Client: Which surface does my binder cover? It is a 64-residue minibinder against an Xrn1 N-terminal domain-containing protein from Protostomia.

Target: MGVPKFFRYISERYPCLSELVREYQIPEFDNLYLDMNGIIHMCSHPDDGNPHFRITEEKIIKDIFHYIEVLFRMIRPQKLFFMAIDGVAPRAKMNQQRGRRFRSAKDAEKQTNQAIQRGETLPEEARFDSNCITPGTVFMARLHEQLKYLVVDKISNDPLWQQCTIILSGHETPGEGEHKIMDYIRYMRSQPGYDPNTRHCLYGLDADLIMLGLCTHEPHFSLLREEVKFGKKSKRTSVPEETTFFLLHLSLMREYLELEFMPLKDKLKGFEFDLEKIIDDWVCVCLT

Starting binder: MSERYRRLVDAVVERAKNMPPVKFDIMRMRREIRGGKLYNVYEVLLILADGRRLPGPLRVEVPQ

This is the structural model for those sequences.
């Protein structure tokens, strides 16, 4: 069962897993982790169906910063703010990314040709090339420099940001963003004096984050996610004020997974039932 | 470039005076109070033109 079907299956059985984010009803968190590549991808508008659409790099960067600021104000982390951007990607994922970018380019060319055939006049400036959001590009280097300016400004001038430690793990640090986040959480767990009641919030668009979050074995771990709006005809908005957000509480998901495994527990008479090992085995199967 | 960022750059340049850095990466930052005075504390990694990362991180303190 793939990760999207797994989430759908669990959500249909246990609809209380996700909590709508509303004013005055946000739980307190210690740490906020952003998997930045979803935000970058969304703000670059790679799947816009309008061949007349143009956006500058300056606007993309400004929109990314605004999205970050909205997420920060929503969660208000009290100890740590960790921003992770993809660095070096594995060969298999690079091939998948290359294929997706090729298909997007073909779709954009098709839209352009159809508009010309209809007699439309297109703007002279080039559309933003979504291949520029690949690690190591000039755009990503520019974005990283601008992020350094942002975080220095915020730690200097914004009281909310001043209450936490800020970590920026950019494209020059190798590894996928989500794995850099998980590595840091494992590192913190291994340190003397780590608070086992640390309250984690992870934002990201990758469906695999549910499984990765379960593998942390942290008792207070929630995912911040946008509501998926309508089918293929709907555009995902890059405007966070127009977006509905949900919190998925992984501690509650663990409780429901235990209920799903209850019949196995009865069959293990004389042997130790280890829910965390069962979850790890399940997650390993789902990620393959 | 903001004045706050320029002060960080100046502090990094002073700490790296005998090294030929091209740029730096900010790995971690936090606000600290030391002796009753506010500081922004940065942990930076110096990067040479050929892309080599110098041993680090370098602790840089910028008074506020």

Consultant: It covers a helix bearing the target's H144, K148, V152, I155 and S156, the neighboring strand from T165 to L168, and a loop containing E172. The binder lays its first strand across this patch, supported by its first helix, second strand and a loop. All structures and binding effects here come from computation, with nothing measured.

Client: Each candidate is compared with the parent sequence, meaning the best design so far. Does Y42R/R53F hurt binding?

Consultant: Yes, it is predicted to hurt badly, and no reliable bound structure emerges. In the parent, Y42 on the binder's second strand rests against the target's V152 and I155, while loop residue R53 forms a salt bridge with the target's E172 and hydrogen-bonds to its backbone. The candidate puts a charge beside hydrophobic residues and removes one beside an acid. Either could matter, but their effects can't be separated.

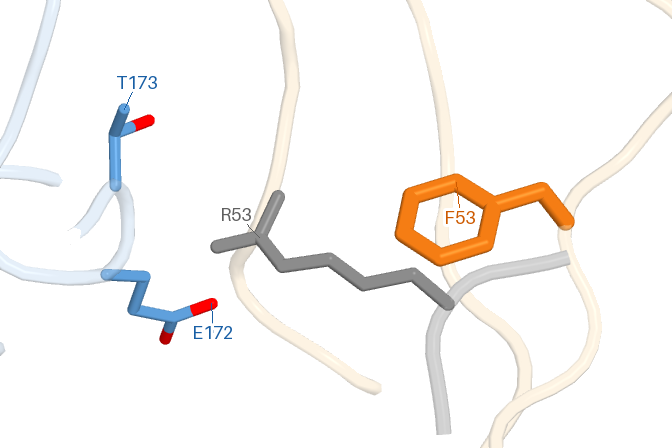
R53F laid onto the parent's pose near the target's E172 and T173, with the old side chain gray, the new one orange and target residues blue. Only one of the repeated predictions is pictured each time, with dashes for its possible hydrogen bonds; the text goes by what most predictions agree on, which may be fewer bonds.

Client: Imagine a version that differs only by V13M. How would its affinity compare?

Consultant: Its predicted affinity is higher, so it becomes the parent sequence. Position 13 lies in the binder's first helix, and neither valine nor methionine keeps steady contact with the target. Methionine generally suits helices better and might stabilize the fold, but the contacts don't explain the gain.

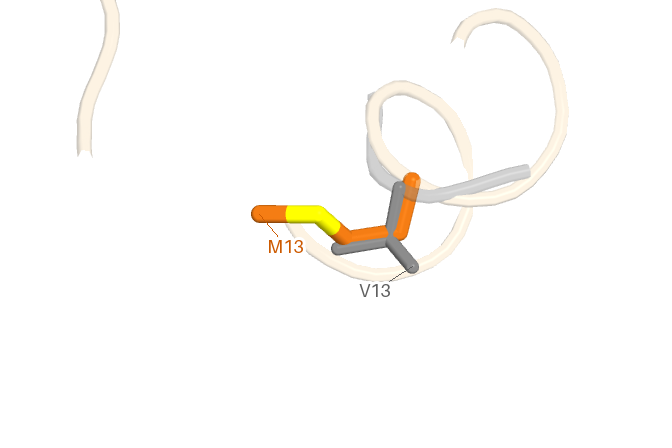
V13M, with no target residue close enough to be drawn.

Client: In which direction does M27L/R31P shift affinity?

Consultant: Downward, according to the prediction, so the parent stays. Both positions are on the binder's first strand. Leucine keeps the backbone hydrogen bond that M27 makes with the target's L168. Proline at 31 touches the target's I155 and Q162 but loses arginine's hydrogen bonding to the backbone of I155 and S156. Proline also fits strands poorly, making it the likelier cause, though it isn't tested alone.

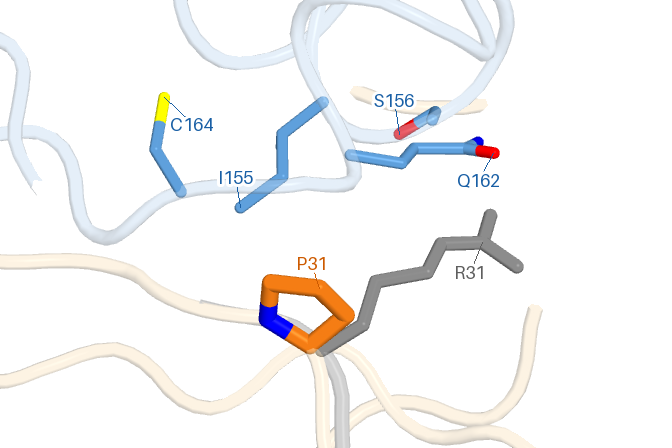
R31P beside the target's I155, S156, Q162 and C164.

Client: What is the net effect of R4P/L38I?

Consultant: A predicted gain, and both substitutions carry forward. Proline sits against the target's S156 as arginine did, near the start of the binder's first helix, where its ring is usually tolerated. Position 38, on the second strand, has no lasting target contact before or after. Elsewhere, the binder's R31 gains a hydrogen bond to the target's Q162, while its D25 comes near the like-charged E145. Neither substitution can be credited individually.

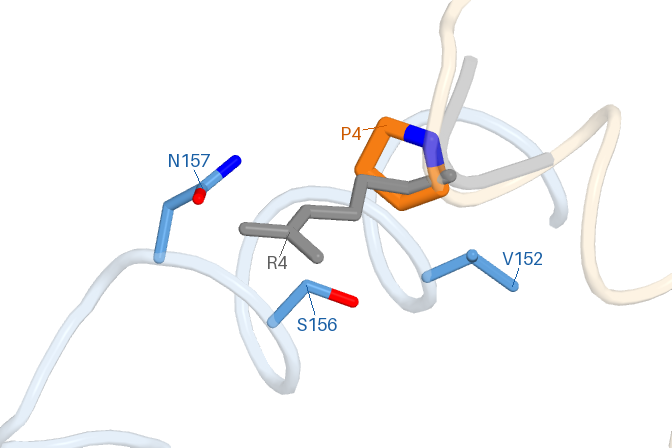
R4P near the target's V152, S156 and N157.

Client: Is F24Y/N40K likely to make the binder stickier?

Consultant: No, it is predicted to be far less sticky, with no dependable binding pose, and is set aside. In the parent, first-strand F24 makes a backbone hydrogen bond to the target's K148, and second-strand N40 hydrogen-bonds to the target's S156. A long, charged lysine may not reproduce asparagine's short polar contact, but the added hydroxyl at 24 could also contribute.

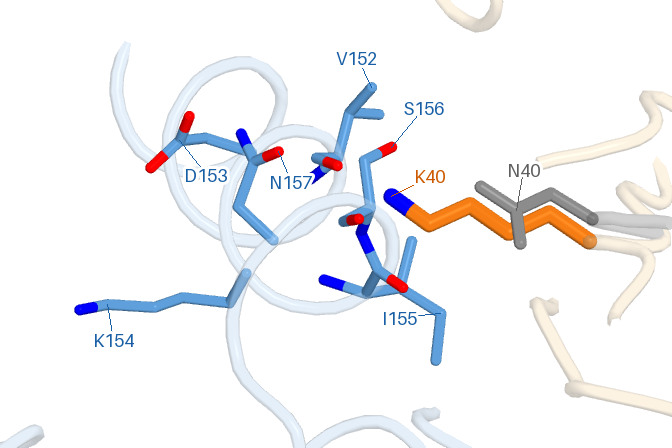
N40K laid onto the parent's pose, beside the target's V152 through N157.

Client: Does R53Q hurt binding?

Consultant: No, predicted binding is essentially unchanged, and the parent stays. Glutamine gives up the loop's salt bridge to the target's E172 without finding another steady contact, and the binder's M29 loses touch with the target's I155. That bridge therefore seems dispensable, and its loss alone probably doesn't account for the Y42R/R53F result.

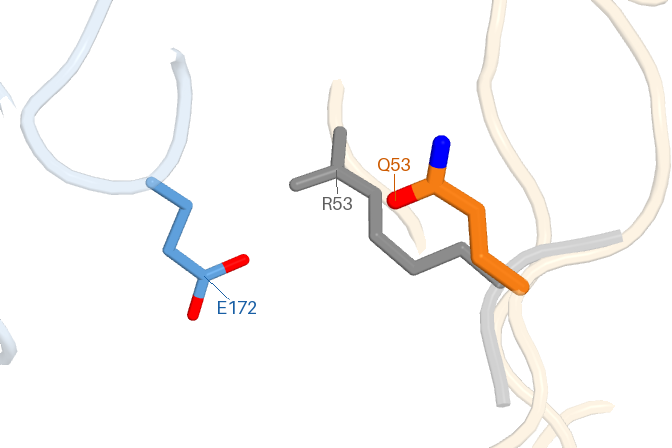
R53Q near the target's E172.

Client: Suppose the only differences are K23E/M29A/G56E. How does affinity compare?

Consultant: It is predicted to be higher, making this the new parent sequence. On the binder's first strand, K23 only grazes the target's E145 and E172, whereas glutamate forms a salt bridge with K148, despite lying near the acidic E145. Alanine at 29 gives up methionine's packing against the target's V151, I155 and I166 but keeps the backbone hydrogen bond to I166. Loop position 56 makes no steady contact either way, and the binder's R31 loses its hydrogen bond to Q162. The new bridge is a tempting explanation, but the gain belongs to the three substitutions together.

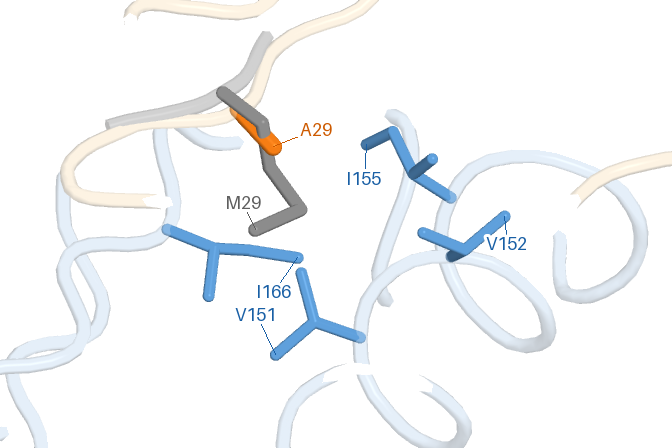
M29A facing the target's V151, V152, I155 and I166.

Client: Which way does F24Y alone move affinity?

Consultant: Downward in the prediction, so phenylalanine stays. The backbone hydrogen bond to the target's K148 survives, and the contacts don't explain the loss. Perhaps the hydroxyl disturbs the binder's own packing. This suggests F24Y contributed to the larger drop with N40K, although that candidate had a different parent.

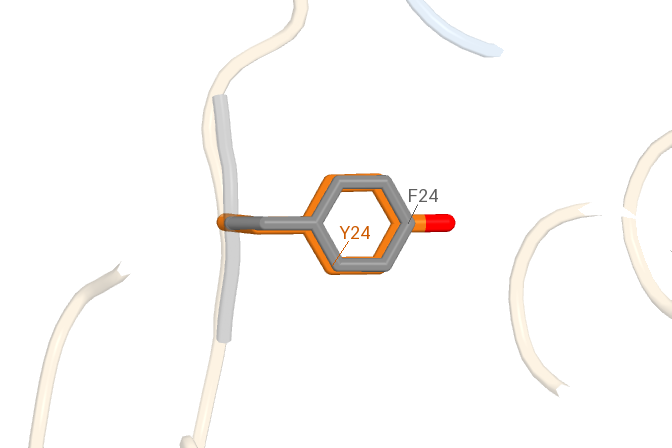
F24Y, with no target residue near enough to be shown.

Client: What net effect does R28I have?

Consultant: None is predicted, so the parent is retained. R28, on the binder's first strand, lies across the target's T165 and I167 and hydrogen-bonds to Y184. Isoleucine loses that bond and only brushes T165, I166 and I167, while the binder's R31 regains its hydrogen bond to Q162. Either arginine's contacts add little or that adjustment offsets their loss.

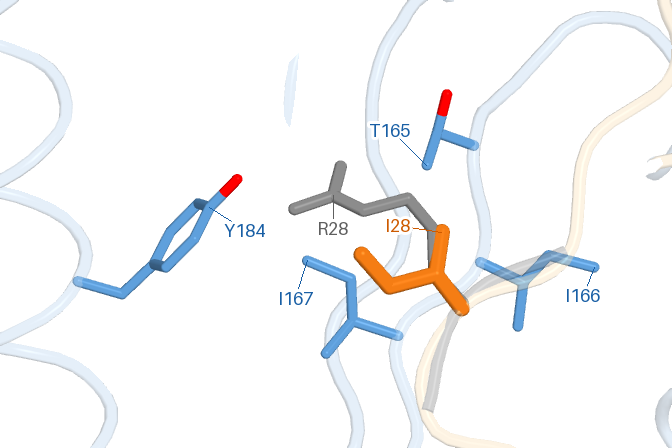
R28I beside the target's T165, I166, I167 and Y184.

Client: Would E23G make the binder stickier?

Consultant: No, it is expected to bind about the same, and E23 stays. Glycine removes both the attraction to the target's K148 and the repulsion from E145, which may roughly cancel. The binder's D25 now touches the target's E172, and R53 loses its bridge to that residue. This weakens the idea that the K148 bridge drove the earlier gain.

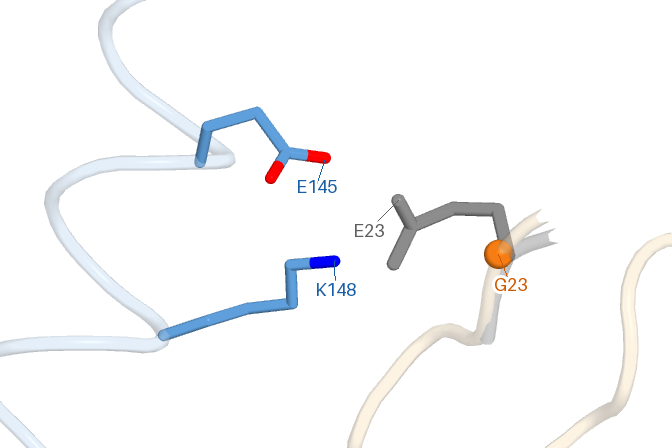
E23G near the target's E145 and K148.

Client: Does F24I/A29Q/R53Y harm binding?

Consultant: Yes, the predicted harm is large, with no convincing pose, so the parent stands. There, the binder's F24 and A29 make backbone hydrogen bonds to the target's K148 and I166, and R53 pairs with E172. Isoleucine could alter the packing at 24, glutamine brings a polar group toward a hydrophobic patch, and tyrosine replaces a charge with a bulky ring. Any of these might be responsible.

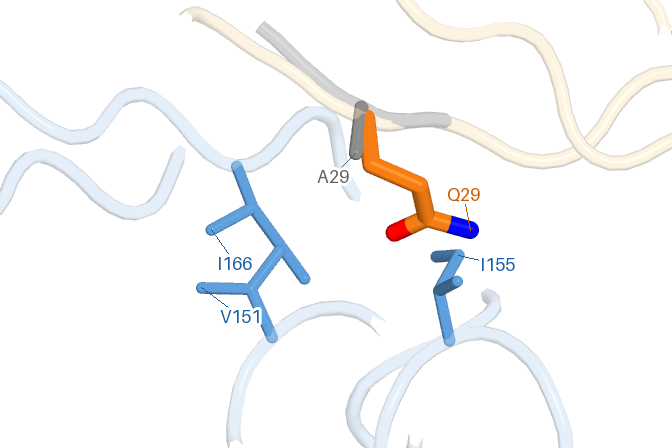
A29Q laid onto the parent's pose near the target's V151, I155 and I166.

Client: Picture the parent with just E23D. How would its affinity compare?

Consultant: Predicted affinity is comparable, so nothing carries forward. The shorter acid still bridges to the target's K148 and still lies near E145. Elsewhere, the binder's D25 moves away from E145, and R53 loses its bridge to E172. Side-chain length appears to matter little between these two acids.

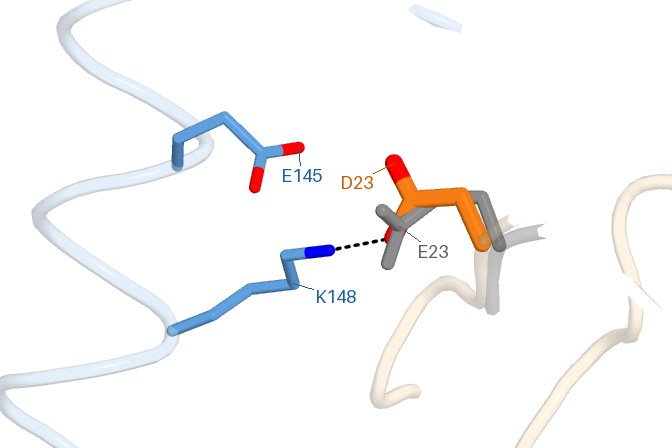
E23D beside the target's E145 and K148.

Client: Where does R28G send affinity?

Consultant: Neither up nor down in the prediction, and the parent stays. Glycine loses the hydrogen bond to the target's Y184 and scarcely reaches I166 and I167. Nearby contacts shift: the binder's D25 leaves E145 and settles against H144, A29 touches I155, and R31 trades its bond to the S156 backbone for one to Q162. The interface seems able to accommodate losing this side chain entirely.

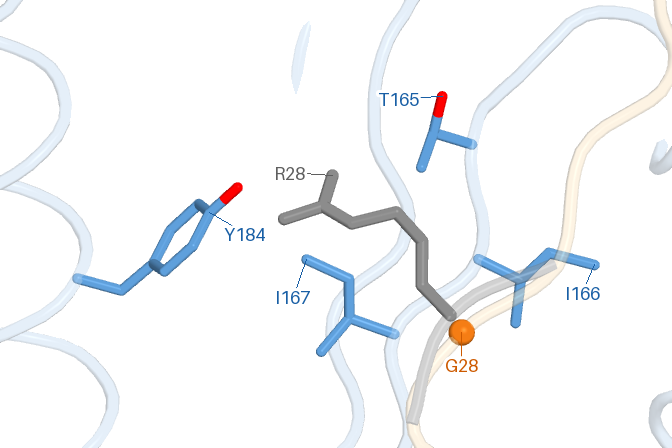
R28G next to the target's T165, I166, I167 and Y184.

Client: What is the net effect of R28E/R30Q?

Consultant: No net effect is predicted, so neither is kept. Glutamate at 28 still lies on the target's T165 and I167, without the Y184 bond. Glutamine at 30, on the same binder strand, keeps arginine's packing against T165 and adds a hydrogen bond to it. The binder's D25 again leaves E145 and packs against H144, R31 bonds to Q162, and R53 loses its E172 bridge. This stretch of the target apparently doesn't require positive charge.

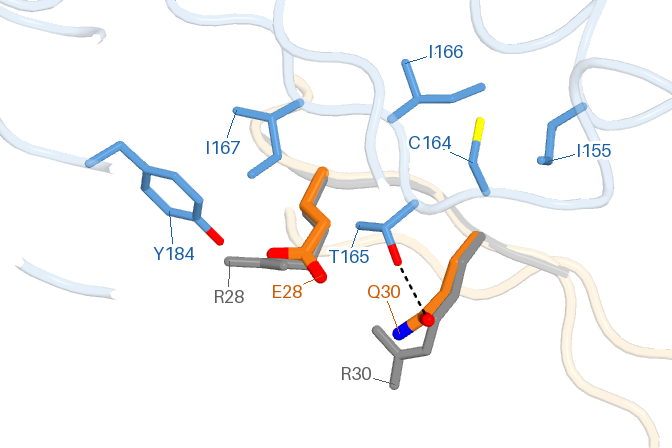
R28E/R30Q with the target's I155, C164 through I167, and Y184.

Client: Is L8M/E23I/Q64K likely to be stickier?

Consultant: No, it is predicted to be much less sticky and is not kept. Position 8, in the binder's first helix, just brushes the target's V152 with either side chain, and terminal position 64 has no steady contact. Isoleucine at 23 loses the K148 bridge, and both it and the binder's D25 are clear of E145. Since glycine loses the same bridge without penalty, the contacts don't explain so large a drop.

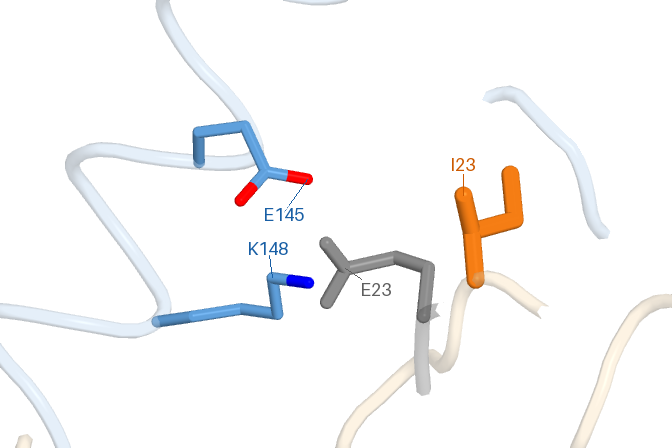
E23I near the target's E145 and K148.

Client: Which design comes out best overall?

Consultant: The one carrying R4P/V13M/K23E/M29A/L38I/G56E. It is predicted to bind far better than the start, with a confidently modelled interface.

Final binder: MSEPYRRLVDAVMERAKNMPPVEFDIMRARREIRGGKIYNVYEVLLILADGRRLPEPLRVEVPQ

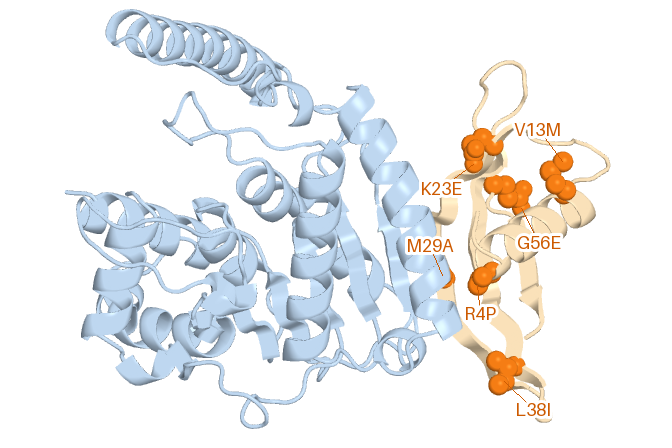
The whole final complex, with the target pale blue, the binder pale orange and side chains that differ from the start as orange spheres.

Client: So what does this target want from a binder?

Consultant: The predictions favor a binder strand that pairs with the target's strand, through backbone hydrogen bonds from positions 27 and 29 to L168 and I166. Alanine suffices at 29. Along the target's helix, the best design places aromatic Y5 against K148, Y149 and V152, hydrophobic I26 against K148, and aromatic Y42 against V152 and I155. Polar contacts come from the binder's D25 to H144, N40 to S156, and R31 to the backbone of I155 and S156. None of these side chains is tested alone, so their individual worth is uncertain.

Away from direct side-chain contact, the predictions favor phenylalanine over tyrosine at binder position 24 and methionine over valine at 13. They leave latitude at 28, accept an acid or glycine at 23, and tolerate glutamine at 53, so the salt bridges appear optional. Beyond F24Y, the substitutions to treat warily are proline at 31, positive charge at 40 or 42, and aromatics at 53, though these are seen only in combinations that lower predicted binding.